The target is a DUF1934 domain-containing protein from Granulicatella.

Target sequence: MIRVHTKIIQAGETLQTELEAKIESIEWKVENEQLALSYQEKETQTKVDLLVSNGEIQLFRKGEVASQLLFQHQKKTKGRYQLAQGQEILFEIKTKNVEVSSDWKKISFEYQLSQLGENLGEFTVNMEILKENIVQ

Starting minibinder sequence: MRIEFEATPLPDGRTLVRIRVIFGNKQLTLYILFDPGAPPDLDDEEVLRILAYIFGAPFVRFLRRLRRRRRQ

This is the structural model for those sequences.
Amino acid sequence: MIRVHTKIIQAGETLQTELEAKIESIEWKVENEQLALSYQEKETQTKVDLLVSNGEIQLFRKGEVASQLLFQHQKKTKGRYQLAQGQEILFEIKTKNVEVSSDWKKISFEYQLSQLGENLGEFTVNMEILKENIVQ
Amino acid sequence: MRIEFEATPLPDGRTLVRIRVIFGNKQLTLYILFDPGAPPDLDDEEVLRILAYIFGAPFVRFLRRLRRRRRQ
Repeated sequence: MIRVHTKIIQAGETLQTELEAKIESIEWKVENEQLALSYQEKETQTKVDLLVSNGEIQLFRKGEVASQLLFQHQKKTKGRYQLAQGQEILFEIKTKNVEVSSDWKKISFEYQLSQLGENLGEFTVNMEILKENIVQ
Repeated sequence: MRIEFEATPLPDGRTLVRIRVIFGNKQLTLYILFDPGAPPDLDDEEVLRILAYIFGAPFVRFLRRLRRRRRQ
């Protein structure tokens, strides 16, 4: 099980939500100091794949929309969503922090999304890997 | 909640579509690029699905709740 708490600040509104999902796969890659995991977001019927290392998260969403987002501690990156054929959305991602606990069971990151200089929102994400339902 | 669309042709033949989602006294602006020959047609539900992929389903539930409260 993974628990994901998200706080979003958008146009002066603050939203908080929590979801719990079964982890479909999880692998600790000692040679790369990297955690790879996947789970399903049921509301969007989207598979989420994460690659987590110290200071960096790669997030892949696969459903009706294909996307790859890169979060690097205190750095700016670009994100792309491929919608239908011939439609795309391009973002700038300004990541404030990426923090991973020593046991790699708590993952936290804060970022801002923007397009063409306009702020789309500020995000704080806290993920917790629960011992239950982890398949080795 | 109201969604407004504005299409701007670009020099390279693509179209930049500005989407304004207006809720209460606030707004969110989103830009989508369309390749040459792709019709820049979006309806409100497609926009809400896109927002769910970008911001997560909780944000879309928030927008839908605001719409319902206003109609009461």

Nothing here is measured in a lab: the structures are predicted, and each outcome comes from a computed score for the interface.

What do the binder edits L to N at position 28 and F to D at position 55 do?

Result: Predicted affinity decreases, so the starting design remains the template. L28 (strand 3) and F55 (helix 1) both pack against target L120, with F55 also reaching F123. Their replacements hydrogen-bond to target Q10 and Y81, respectively, which seems poor compensation for the hydrophobic contact.

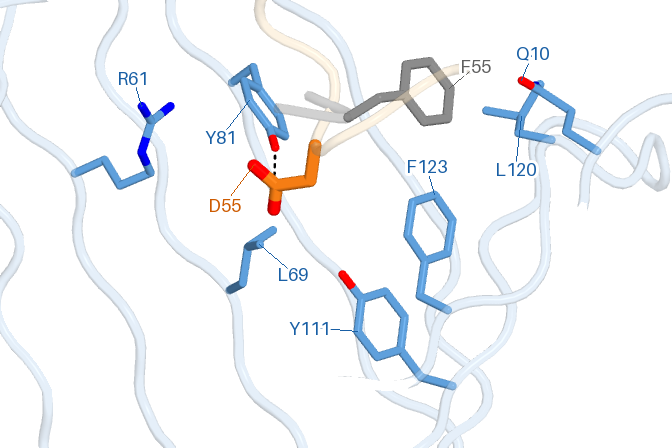
F to D at position 55 near target Q10, Y81, L120 and F123, with the old side chain gray, the new orange and the target blue. Here and below, any dashes link polar atoms that lie close in one sampled model; a bond that most other predictions lack is treated as absent in the text.

What about K to R at position 26, Y to H at position 53 and I to V at position 54?

Result: This mutant is superior by the score and becomes the template. On strand 3, R26 keeps the salt bridge to target E13. In helix 1, H53 gives up tyrosine's hydrogen bonds and rests against target T44 and V65, while V54 still meets Y81 and F91. No single edit can be credited.

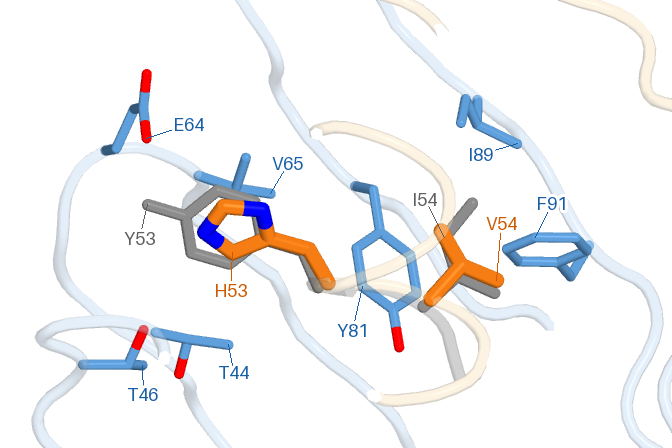
Y to H at position 53 and I to V at position 54, with target T44, V65, Y81 and F91.

How does the binder fare with F to L at position 23, R to L at position 49 and R to L at position 61?

Result: Predicted affinity decreases sharply. Position 23 (strand 2) loses its contact with target A11. Uncharged leucine cannot keep the salt bridges from helical R49 and R61 to target E64 and E43, a plausible part of the cost.

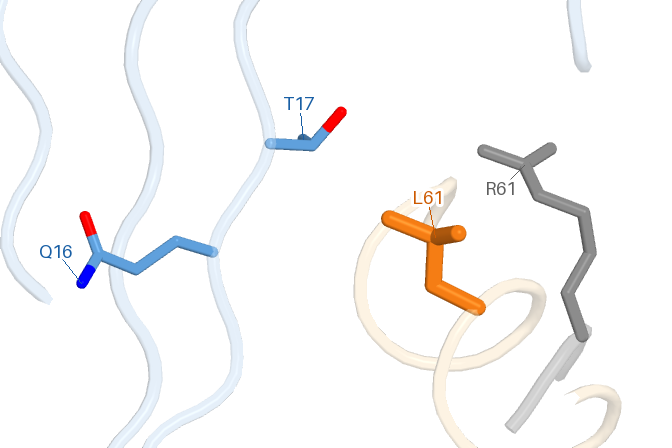
R to L at position 61 near target Q16 and T17, with the old binder superimposed on the new pose.

What follows from Y to E at position 31?

Result: The mutant is inferior by the score. This strand 3 residue keeps its backbone hydrogen bond to target Q115, but loses packing against Q115 and L116 and a hydrogen bond to E118. Placing an acid near E118 may also hurt, although binder R18 gains a salt bridge there.

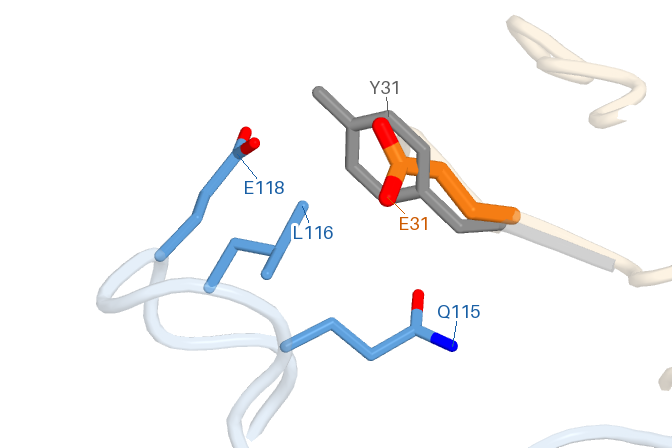
Y to E at position 31, with target Q115, L116 and E118.

What happens with L to Y at position 30 and F to S at position 55?

Result: There is a large decrease in predicted affinity. On strand 3, Y30 touches target I89 but no longer F91. S55 trades packing against target Q10, L120 and F123 for a hydrogen bond to Q10. Both edits thin the hydrophobic contact, so either could be responsible.

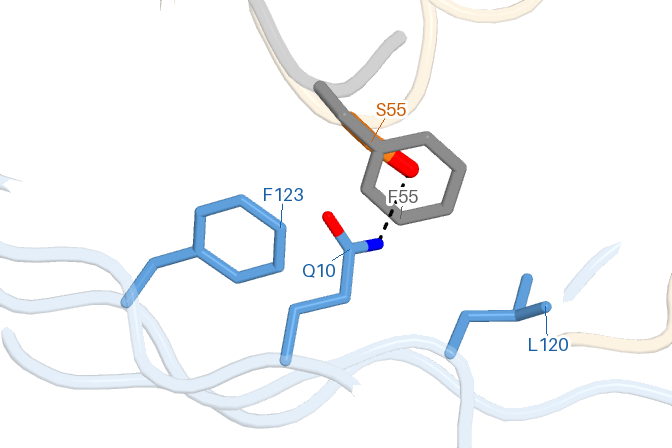
F to S at position 55, with target Q10, L120 and F123.

What is the effect of V to F at position 54?

Result: Predicted affinity decreases. The ring keeps contact with target Y81 and F91 and adds L113 and L120, but binder L30 loses its hold on F91. The extra bulk may crowd a site that valine already fills.

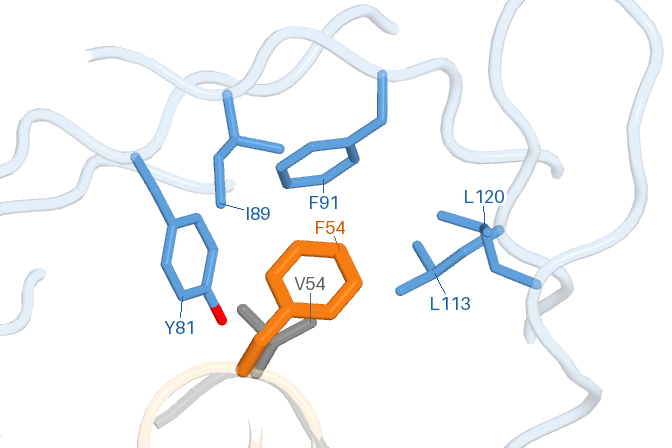
V to F at position 54, with target Y81, F91, L113 and L120.

How do F to L at position 23, L to F at position 33 and H to F at position 53 perform?

Result: Together they are inferior by the score. Position 23 again lets go of target A11. On strand 3, F33 preserves the backbone bond to target E88 and contact with L90. F53 gains a backbone bond to target R61 but leaves T44. The lost contacts may outweigh that gain.

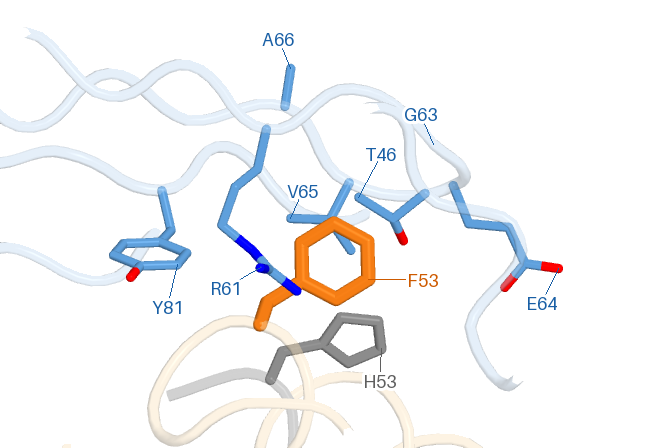
H to F at position 53, with target R61, V65 and Y81.

What comes of A to P at position 57 and F to R at position 62?

Result: Predicted affinity increases, and this mutant is the new template. In helix 2, P57 extends alanine's contact with target E43 to T44. R62 still lies against target E13 and now pairs with its charge, as phenylalanine cannot. Either edit or both may help.

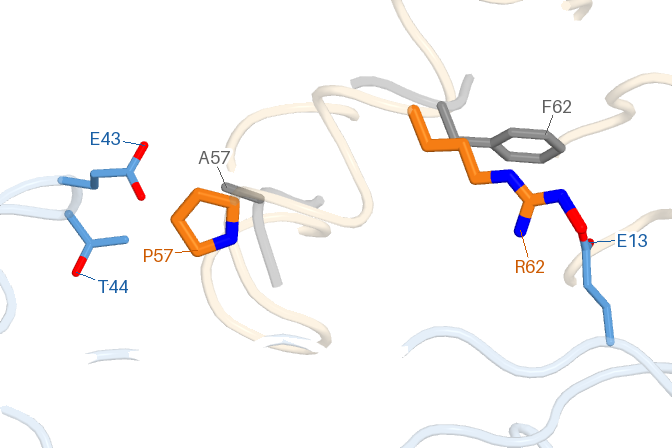
A to P at position 57 and F to R at position 62, with target E13, E43 and T44.

What about I to L at position 32 and F to Y at position 34?

Result: The pair is inferior by the score. On strand 3, L32 still meets target L83 and I89, and Y34 adds a hydrogen bond to its packing partner, target Q87. These contacts do not explain the decline.

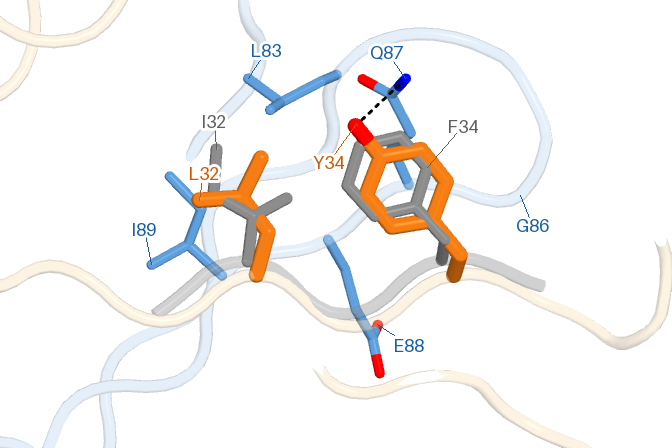
I to L at position 32 and F to Y at position 34, with target L83, Q87 and I89.

What do L to N at position 33 and H to F at position 53 do?

Result: Predicted affinity decreases. N33 keeps its backbone bond to target E88 but stops packing against it. F53 again leaves target T44, while bonding to R61 and touching V65 and Y81. Both mutants carrying F53 are inferior, though neither isolates it.

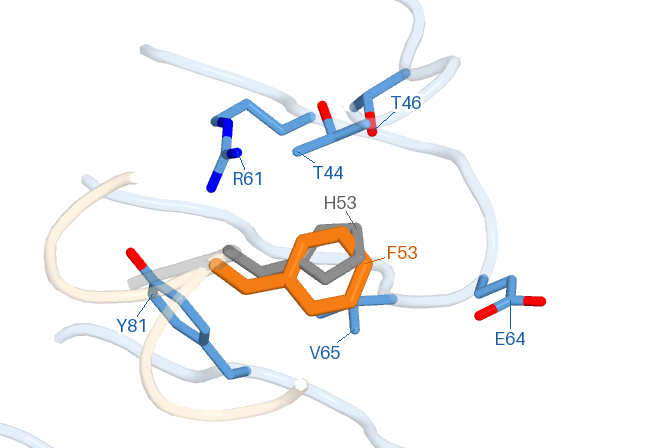
H to F at position 53, with target T44, R61, V65 and Y81.

How does the binder respond to D to T at position 35 and V to W at position 54?

Result: It is far inferior by the score, and no reliable complex is predicted. In the template, loop residue D35 makes a backbone bond to target G86, and V54 nestles against Y81 and F91. Given the phenylalanine result at 54, crowding by tryptophan is a reasonable but unproven suspect.

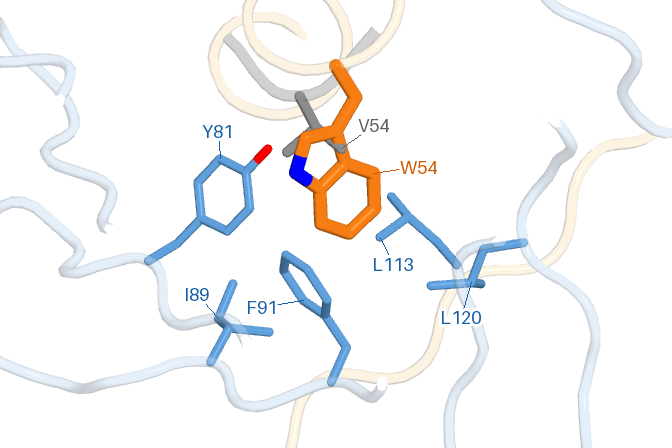
V to W at position 54, with target Y81, I89 and F91.

What follows from I to V at position 32 and F to E at position 55?

Result: Predicted affinity decreases. The shorter V32 reaches target I89 but not L83. E55 only grazes target F123, where phenylalanine packs, and binder Y31 loses its bond to target E118. Reduced hydrophobic contact is a likely cause.

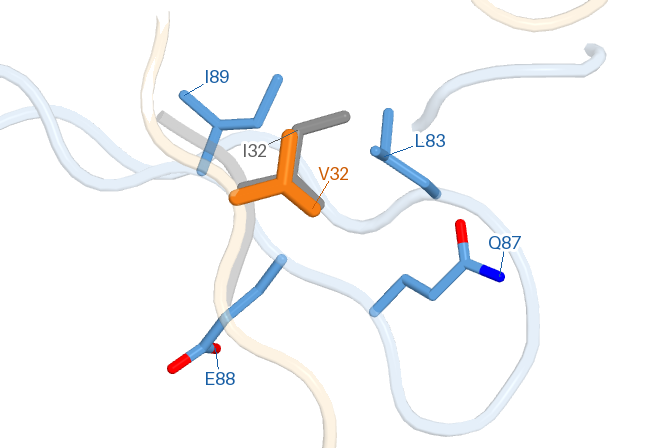
I to V at position 32, with target L83 and I89.

What happens with T to R at position 29, D to Y at position 35 and A to N at position 52?

Result: The mutant is much inferior by the score. R29 (strand 3) gains a salt bridge to target E118, Y35 adds a hydrogen bond to E88, and position 52 (helix 1) stays marginal. However, binder R14 loses its salt bridge to target E88, and binder H53 shifts from target T44 to R61. The new contacts may be displacing more useful ones.

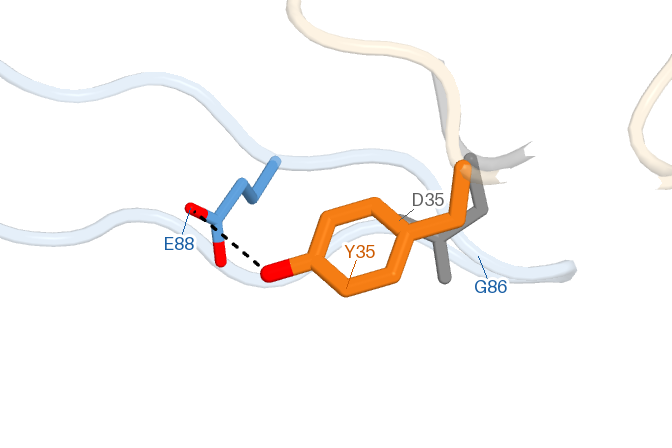
D to Y at position 35, with target G86 and E88.

What is the effect of P to H at position 57 and P to E at position 58?

Result: Predicted affinity is about the same, and the template stays. H57 keeps contact with target E43 but not T44, and E58 touches target T17 as proline does. This end of helix 2 appears tolerant.

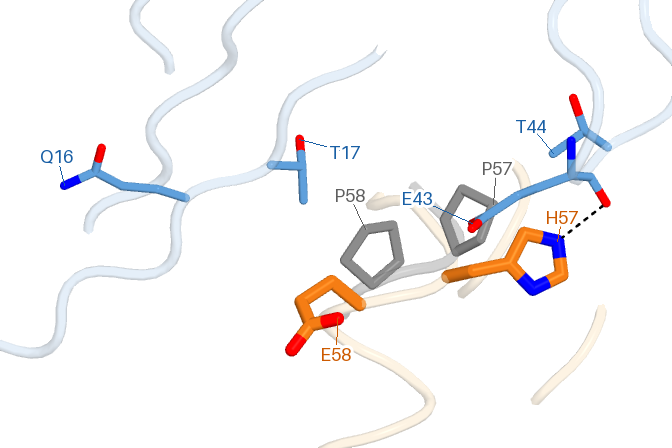
P to H at position 57 and P to E at position 58, with target T17, E43 and T44.

What does F to R at position 59 do?

Result: Predicted affinity increases, making this mutant the template. In helix 2, arginine retains phenylalanine's contact with target L15, while adding a salt bridge to E13 and hydrogen bonds to the side chain and backbone of Q10. Its long stem and charged tip seem to suit this mixed surface.

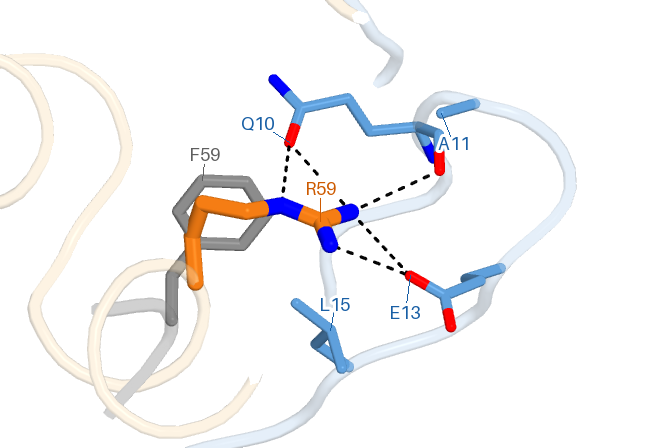
F to R at position 59, with target Q10, E13 and L15.

What comes of L to D at position 30?

Result: Predicted affinity decreases steeply, and the model cannot place the binder with confidence. Leucine sits against target I89 and F91, where burying a charge is probably costly.

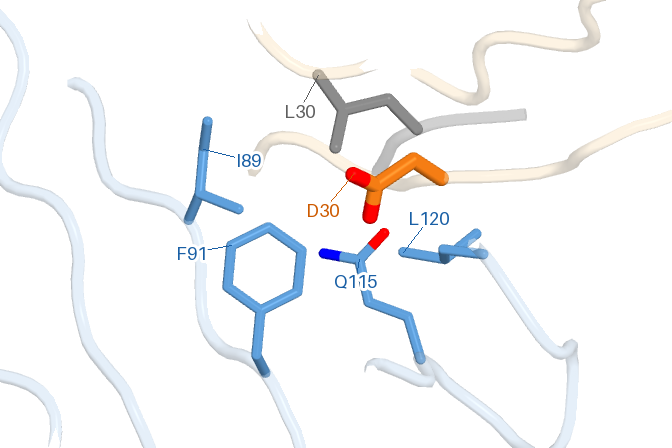
L to D at position 30 near target I89 and F91, with the mutant superimposed on the template's pose.

What about L to H at position 33?

Result: The two designs are roughly level by the score, so the template is kept. H33 loses packing against target E88 and L90 but keeps the backbone bond to E88, suggesting that this packing is dispensable.

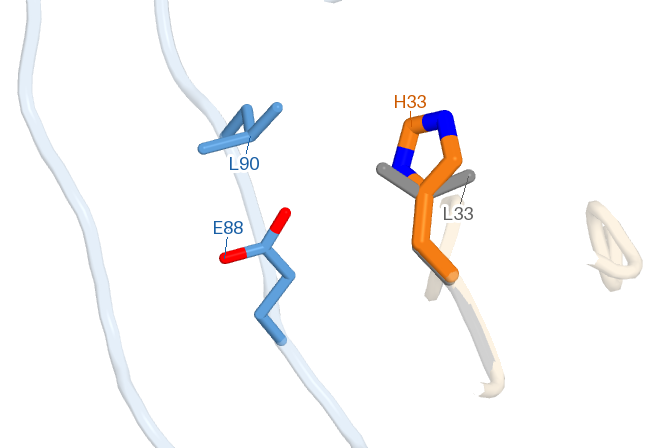
L to H at position 33, with target E88 and L90.

The best design carries R26, H53, V54, P57, R59 and R62. It is far superior to the start by the score, with a confidently predicted interface.

Final sequence: MRIEFEATPLPDGRTLVRIRVIFGNRQLTLYILFDPGAPPDLDDEEVLRILAHVFGPPRVRRLRRLRRRRRQ

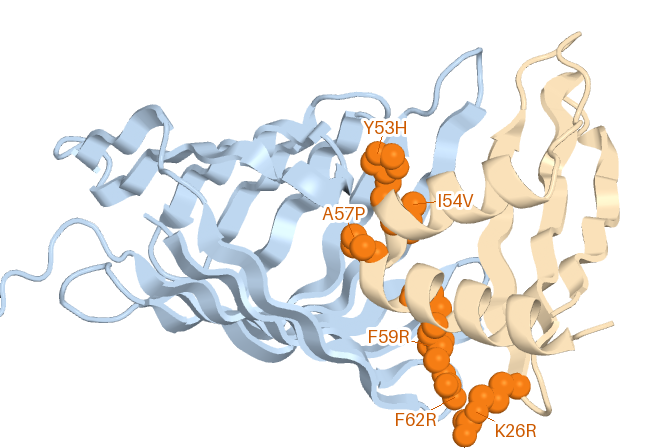
The final complex, with the target pale blue, the binder pale orange and the changed side chains as orange spheres.

For this target, the predictions favor a hydrophobic center: binder L30, I32, V54 and F55 against target Y81, L83, I89, F91, L120 and F123. Alongside it, binder positions 31, 33 and 35 make backbone bonds to target Q115, E88 and G86, with tyrosine preferred to glutamate at 31.

Around that center, the favored designs put arginines against target glutamates: R26, R59 and R62 near E13, R61 at E43 and R14 at E88. R59 has the clearest individual support. Positions 57 and 58 allow some variation, and 33 accepts histidine.

The predictions argue against acids at 30 and 31 and a large ring at 54. Less directly, since those edits come in combinations, they disfavor polar residues at 55, phenylalanine at 53 and giving up existing salt bridges.